Scientist: The target is a PaaI family thioesterase from Oceanidesulfovibrio, possibly a single domain of it, and the binder is a nanobody.
Target sequence: MVSSDYLNALLRGDLHVNRLFAFLGVEVVVLEPEECVLGLVIRPELLQGAGIMPGGIAATLLDEAMAHVVLAGMQNSQSTATVELSVRFLAPVAESEHVTARARPLKRGKRVVTVEAELLKDDGTIAAKGMASFLVT
Starting nanobody, numbered, like the target, sequentially from its first residue: QVQLVESGGGLVQAGGSLRLSCAASGIVSKIFFMGWYRQAPGKERELVAGIFLRTDSTYYADSVKGRFTISRDNAKNTVYLQMNSLKPEDTAVYYCAALGIGPRIYRYWGQGTQVTVSS

The predicted pose of the binder on its target:
């Protein structure tokens, strides 16, 4: 159920097509078969009790960036699901920091796409790295 | 590859207003986010307001919500920060920044402009 209309709506910033992006405040910077870049400024609502971005939010951004690079390379009739996700957390992200999740395919097989991503702070610090496998049906 | 030119800082009494502007030039087609950061003495530089250029989606720090407004001129690659109801706590050097996409994410800075709010 992938649609070029869905992907184009994301590029226009039409928030109703992805309620998670709307909720988090995610912006789509790049959405192409070879690269997806998502941007986010960390609001207070996204912080855990210690005042930093939770690992779960970082993992969500990475998973979404990787999923959308898969979607950008799929036919309109296909769908995808995350089969496996692993994340390594490397540095904290504070309130009001801007972060970027950048994903690229490692291998685009017929039914399984393997993807890597990194979560970057504006100073170039890698806050997290991820890898995932996606089933394409 | 991107140059940022700021203007509009100065001295103002509490309760007053200022409007900052930042014009981007050079290879501006890769810029996806522009924003205003500020740095008070002894503090880290912090993002105050930002705008995503594809969608015009905006961000504001809680300390300035309702008082500051970021906007842009679509034709000129220029962003503005309208700063109303200024407080002494807003005193800082204000920096325009732009983020560009390339082989990596690039951040560009303006030279900074002083905003001083007297009580």
């Amino acid at each position: 159920m992938v649609s070029s209309d869905y992907l184009n709506a994301l590029l226009r910033g039409d928030l109703h097509v992805n309620r998670l992006f709307a909720f988090l405040g995610v912006e789509v910077v790049v959405l192409e078969p070879e690269e997806c870049v998502l941007g986010l400024v960390i609001r207070p609502e996204l912080l855990q009790g210690a005042g930093i971005m939770p690992g779960g939010i970082a993992a969500t951004l990475l998973d979404e960036a990787m999923a959308h690079v898969v979607l950008a390379g799929m036919q309109n009739s296909q769908s995808t699901a995350t089969v496996e996700l692993s994340v390594r957390f490397l540095a904290p992200v504070a309130e009001s920091e801007h972060v970027t999740a950048r994903a690229r395919p490692l291998k685009r097989g017929k039914r399984v796409v393997t993807v890597e991503a990194e979560l970057l702070k504006d100073d170039g610090t890698i806050a997290a790295k991820g890898m995932a496998s996606f089933l394409v049906t | 590859q991107v140059q940022l030119v700021e203007s509009g800082g100065g001295l103002v009494q509490a309760g007053g207003s200022l409007r900052l502007s930042c014009a981007a030039s050079g290879i501006v087609s890769k810029i996806f986010f522009m924003g205003w950061y500020r740095q008070a003495p002894g503090k880290e530089r912090e993002l105050v307001a930002g705008i995503f250029l594809r969608t015009d989606s905006t961000y504001y720090a809680d300390s300035v919500k309702g008082r500051f407004t970021i906007s842009r001129d679509n034709a000129k690659n220029t962003v503005y920060l309208q700063m109303n109801s200024l407080k002494p706590e807003d005193t800082a050097v204000y920096y325009c920044a732009a983020l560009g996409i390339g082989p990596r994410i690039y951040r560009y800075w303006g030279q900074g402009t002083q905003v001083t709010v007297s009580s």
Structures and outcomes alike are computed here: "better" and "worse" reflect how the modelled interface is rated, and no affinity has been measured.

Scientist: Trial 1 combines F32W in CDR1 with I101L in CDR3. How does the pair fare?

Colleague: It is predicted to impair binding, so the starting design remains the current lead. There, F32 packs on the target's V29 and H98, while I101 packs on the target's V30 and V37. Neither W32 nor L101 gets a position the model can be sure of. Perhaps the larger W32 fits poorly where F32 sat, but the two mutations can't be separated.

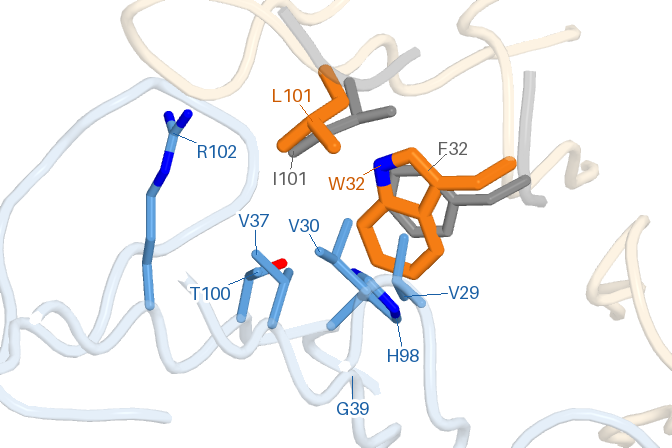
F32W and I101L near the target's V29, V30, V37, G39, H98, T100 and R102, with old side chains gray, new ones orange and target residues blue. In every panel, a dashed line is a polar contact in that particular model; the text follows the consensus of the predictions, so the two can differ.

Scientist: Trial 2 brings F32L, again in CDR1, together with S57T in CDR2. What happens?

Colleague: Binding is predicted to be impaired, and the lead is unchanged. Position 32 again starts as a phenylalanine against V29 and H98, and S57 hydrogen-bonds to the target's E27. The model is unsure where either replacement goes. L32 is still hydrophobic but lacks the aromatic ring, which may matter beside H98. S57T could also contribute.

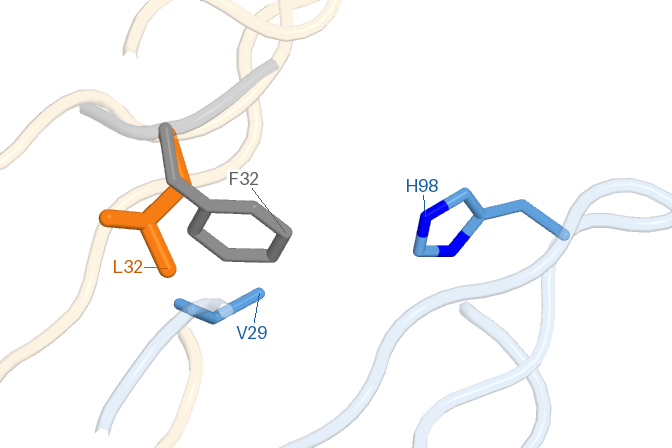
F32L, laid onto the earlier design's pose, with the target's V29 and H98.

Scientist: Trial 3 is a single mutation in CDR2, F52H. What does it do?

Colleague: F52H is predicted to impair binding, so it is not kept. In the current lead, F52 packs on the target's E27 and H98. H52 has no reliable placement there. Histidine is smaller and more polar than phenylalanine, so it probably gives up some of that packing.

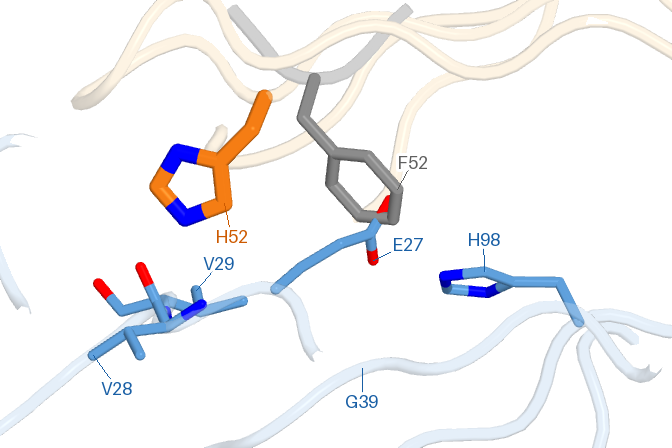
F52H with the target's E27, V28, V29, G39 and H98.

Scientist: Trial 4 puts F52V alongside T55S, both in CDR2. And this one?

Colleague: This pair, too, is predicted to impair binding. F52 supplies the packing on E27 and H98, and T55 hydrogen-bonds to E27; after the change, neither side chain is placed with confidence. V52 is hydrophobic but much smaller than phenylalanine, so it likely covers less of the target. How much T55S adds is unknown.

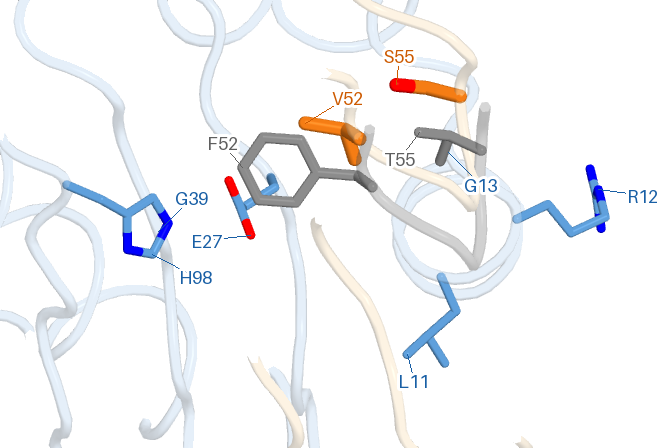
F52V and T55S with the target's L11, R12, G13, E27, G39 and H98.

Scientist: Trial 5 tests F52E on its own. Does a charge help at that position?

Colleague: Not this one: F52E is predicted to impair binding. It replaces a ring that packs on E27 and H98 with an acid whose position the model leaves unclear. The target's E27 is acidic as well, so repulsion between like charges is a reasonable inference.

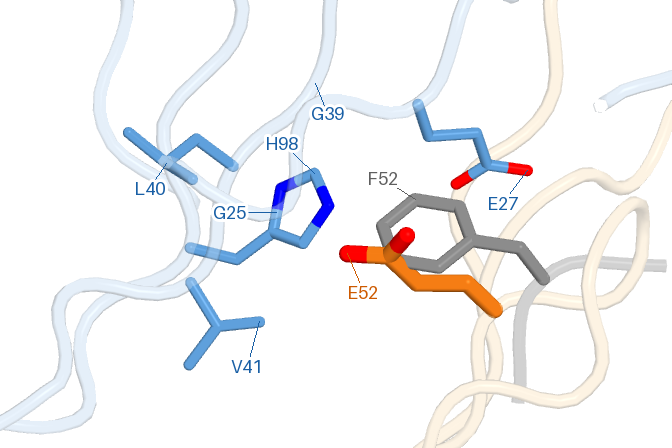
F52E with the target's G25, E27, G39, L40, V41 and H98.

Scientist: Trial 6 goes back to CDR1 with F32H alone. What is the result?

Colleague: The prediction is impaired binding, and here the loss belongs to position 32 alone. F32 packs on V29 and H98, whereas H32 finds no dependable position. A more polar ring is probably a weaker partner for the hydrophobic V29.

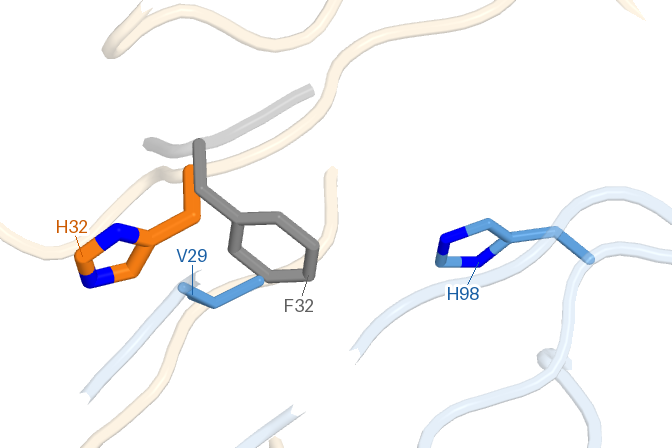
F32H with the target's V29 and H98.

Scientist: Trial 7 joins S57R in CDR2 to G102W in CDR3. How do they do together?

Colleague: Together they are predicted to impair binding, and the starting design is still the current lead. S57 hydrogen-bonds to E27, and the binder's G102 uses its backbone to hydrogen-bond to the target's R102. The model can't settle R57, despite its charge being opposite to E27's, or W102. Both replacements are far bulkier than the originals, so crowding is plausible, but the blame can't be divided.

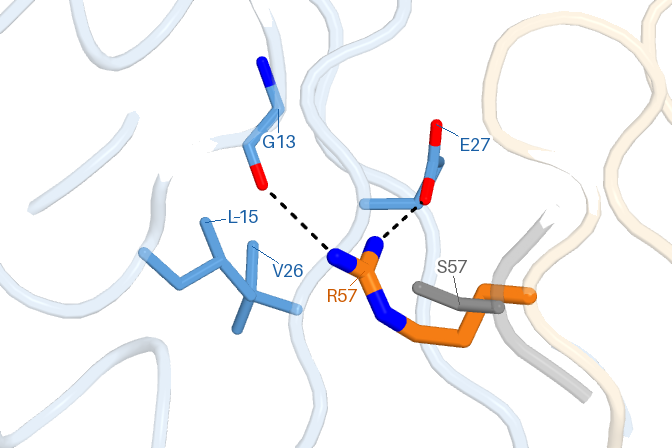
S57R with the target's G13, L15, V26 and E27.

Scientist: Trial 8 couples F52Y in CDR2 with L99N in CDR3. What do these mutations do?

Colleague: They are predicted to improve binding by a large margin, and both are carried forward into a new current lead. Y52 still packs on E27, adds packing on the target's G39, and hydrogen-bonds to H98 and to the backbone of L40. L99 packed on H98 and D122; N99 hydrogen-bonds to both instead. Nearby, R54 gains a hydrogen bond to the backbone of L11, and T55 now packs on E27. The likely gain is polar groups meeting polar partners, with the ring at 52 retained. Neither mutation can claim the credit alone.

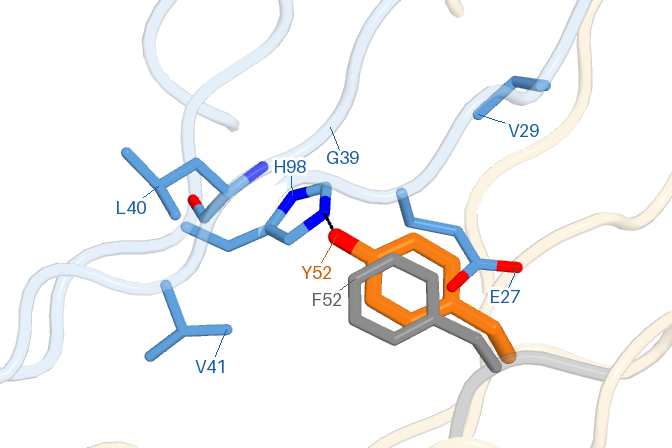
F52Y with the target's E27, V29, G39, L40, V41 and H98.

Scientist: Trial 9 adds R107L, at the end of CDR3. It removes a positive charge, so what follows?

Colleague: R107L is predicted to improve binding, plainly though not hugely, and it joins F52Y and L99N in the current lead. R107 packs on the target's D122 and forms a salt bridge with it. L107 gives up the salt bridge, keeps packing on D122 and adds packing on L120. Hydrophobic contact with L120 may be worth more here than the charge pair. The binder's Y37 and I101 also gain packing, on D122 and on V29 and V30 respectively, while F33 loses its contact with V41.

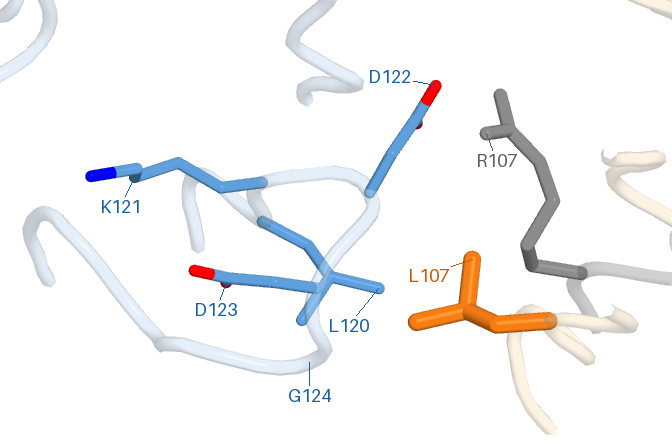
R107L with the target's L120, K121, D122, D123 and G124.

Scientist: Trial 10 changes R54S in CDR2. Does the arginine matter?

Colleague: Apparently little: R54S is predicted to leave binding about the same, so the current lead keeps R54. That arginine packs on L11 and hydrogen-bonds to the backbone of L11 and V28, while the short S54 only grazes E27. The model also adds a backbone hydrogen bond between the binder's L47 and the target's S96, which may offset part of the loss.

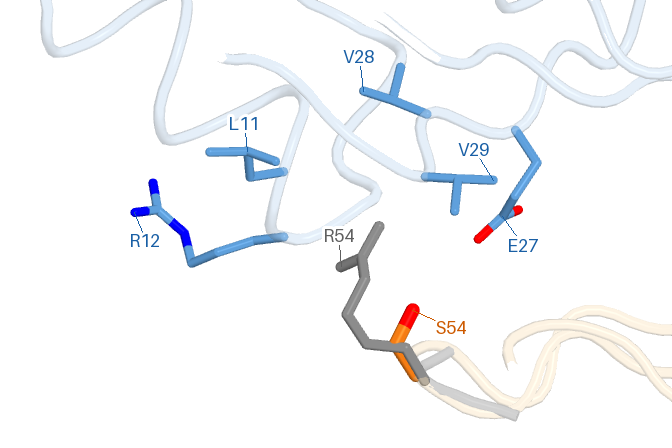
R54S with the target's L11, R12, E27, V28 and V29.

Scientist: Trial 11 pairs F33I in CDR1 with R54Y in CDR2. What now?

Colleague: The pair is predicted to impair binding severely, and the lead stands. F33 packs on H98, and R54 makes the L11 and V28 contacts just described. Both new side chains are left without a trustworthy position. I33 lacks the ring that sat against H98, and Y54 lacks arginine's charge, but the contacts don't show which change does the damage.

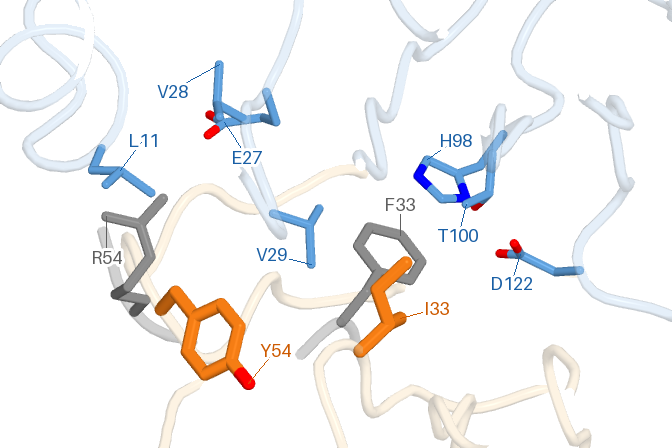
R54Y and F33I with the target's L11, E27, V28, V29, H98, T100 and D122.

Scientist: Trial 12 tries F33N by itself. How much does that cost?

Colleague: Almost nothing: binding is predicted to be about the same, and F33 stays in the lead. F33 packs on H98, and N33 makes only slight contact with it. Elsewhere, Y52 loses G39 and the L40 backbone, and Y59 swaps its hydrogen bond to S96 for packing on H98. D62 gains packing on P44. Why those losses cost so little isn't clear from the contacts.

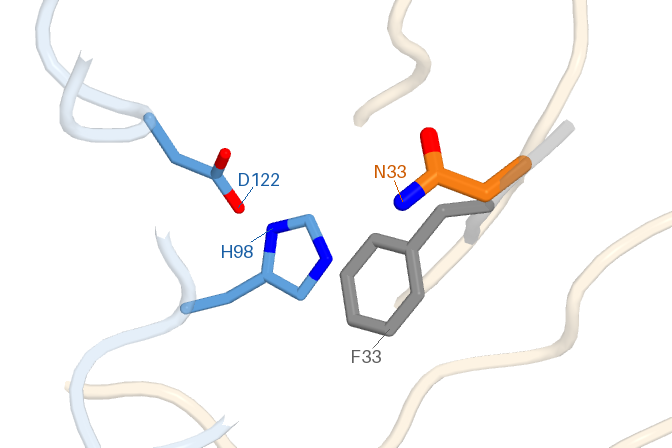
F33N with the target's H98 and D122.

Scientist: Trial 13 combines Y52R in CDR2 with G102I in CDR3. What is the effect?

Colleague: Binding is predicted to be severely impaired, so Y52 and G102 both stay. Y52 packs on E27, G39 and H98 and hydrogen-bonds to H98 and the L40 backbone; G102 holds the target's R102 through its own backbone. Neither R52 nor I102 is confidently placed. R52 could attract E27, but it has no aromatic ring, which may be the greater loss. G102I may share the blame.

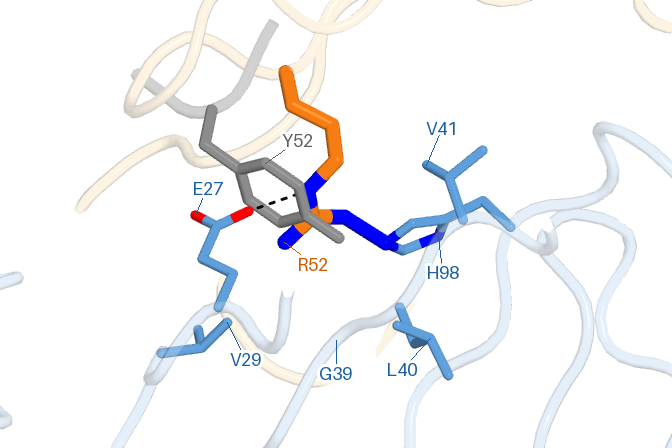
Y52R with the target's E27, V29, G39, L40, V41 and H98.

Scientist: Trial 14 returns to F32W, this time with R54N. Does the new background rescue the tryptophan?

Colleague: No, the pair is predicted to impair binding severely. In the current lead F32 packs on V29, and R54 reaches L11 and V28. The model trusts no position for W32 or N54. Since R54S alone changes little, the bulk of W32 is the likelier problem, though N54 isn't cleared.

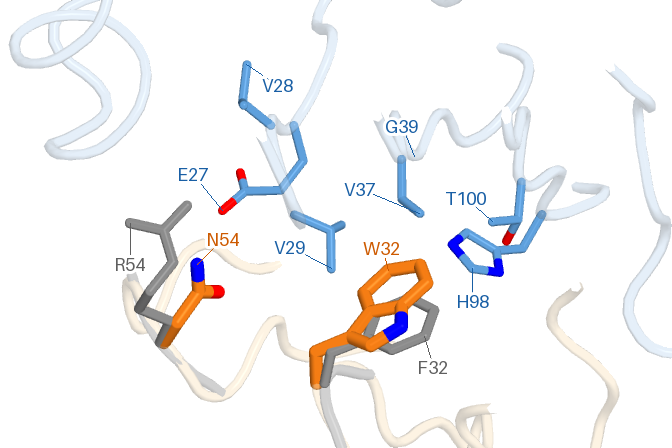
F32W and R54N, laid onto the earlier design's pose, with the target's E27, V28, V29, V37, G39, H98 and T100.

Scientist: Trial 15 sets F33I beside T55S. What becomes of them?

Colleague: They are predicted to impair binding severely, and neither is kept. I33 hardly meets H98. S55 keeps the hydrogen bond to E27 but loses the packing T55 had there, probably because serine lacks threonine's methyl group. Other contacts go too: L47 leaves V41, and Y52 loses G39 and the L40 backbone, while Y59 gains packing on H98. The share due to each mutation is unknown.

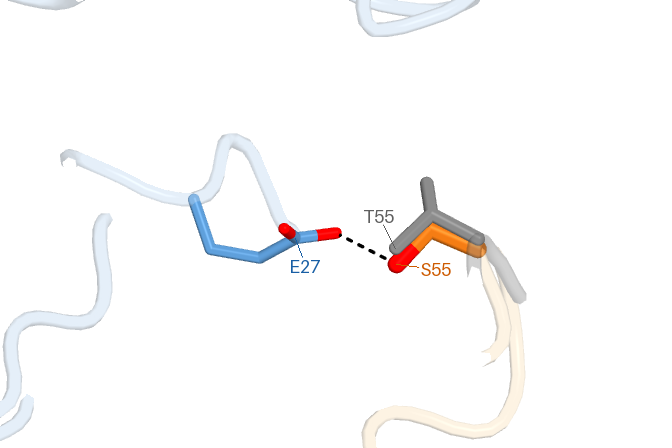
T55S with the target's E27.

Scientist: Which design is the overall best, then?

Colleague: The lead from trial 9: the starting nanobody plus F52Y, L99N and R107L. It is predicted to bind far better than the start, and its modelled interface is confident.
Final sequence: QVQLVESGGGLVQAGGSLRLSCAASGIVSKIFFMGWYRQAPGKERELVAGIYLRTDSTYYADSVKGRFTISRDNAKNTVYLQMNSLKPEDTAVYYCAANGIGPRIYLYWGQGTQVTVSS

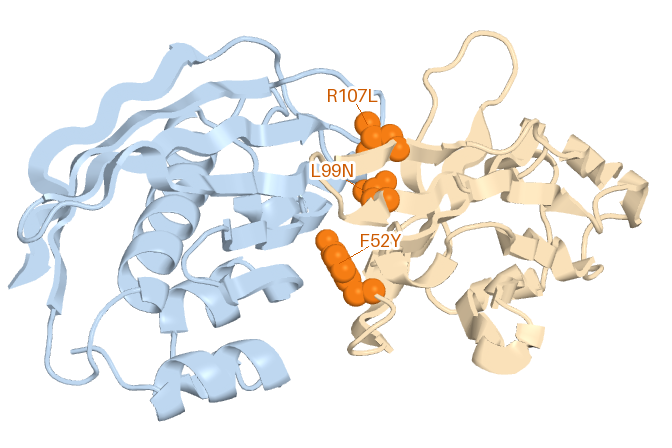
The whole final complex, with the target pale blue, the binder pale orange and the side chains that differ from the start as orange spheres.

Scientist: So what does this target want from a binder?

Colleague: The predictions favor an aromatic residue that can also hydrogen-bond at position 52, facing E27, G39, L40 and H98. Tyrosine is in the best design, while histidine, valine, glutamate and arginine all sit in losing trials. At 99, asparagine suits H98 and D122, though its benefit is known only together with F52Y. At 107, leucine beside L120 is favored over arginine, on the evidence of a single mutation.

Position 32 should stay phenylalanine against V29: histidine fails alone, and tryptophan and leucine fail in pairs. I101 covers V29, V30 and V37, so a hydrophobic side chain makes sense there, although I101L was tried only with F32W. Small hydroxyl residues at 55 and 57 serve E27, and G102 meets the target's R102 through its backbone. Changes at those three appear only in losing pairs, so keeping them is cautious rather than proven.

There is more freedom at 54, where serine is tolerated, and at 33, where asparagine is. That freedom has limits: R54Y, R54N and F33I occur only in pairs that do badly. Above all, avoid an acid next to E27, oversized side chains at 32, and any assumption that a salt bridge always beats a good hydrophobic contact.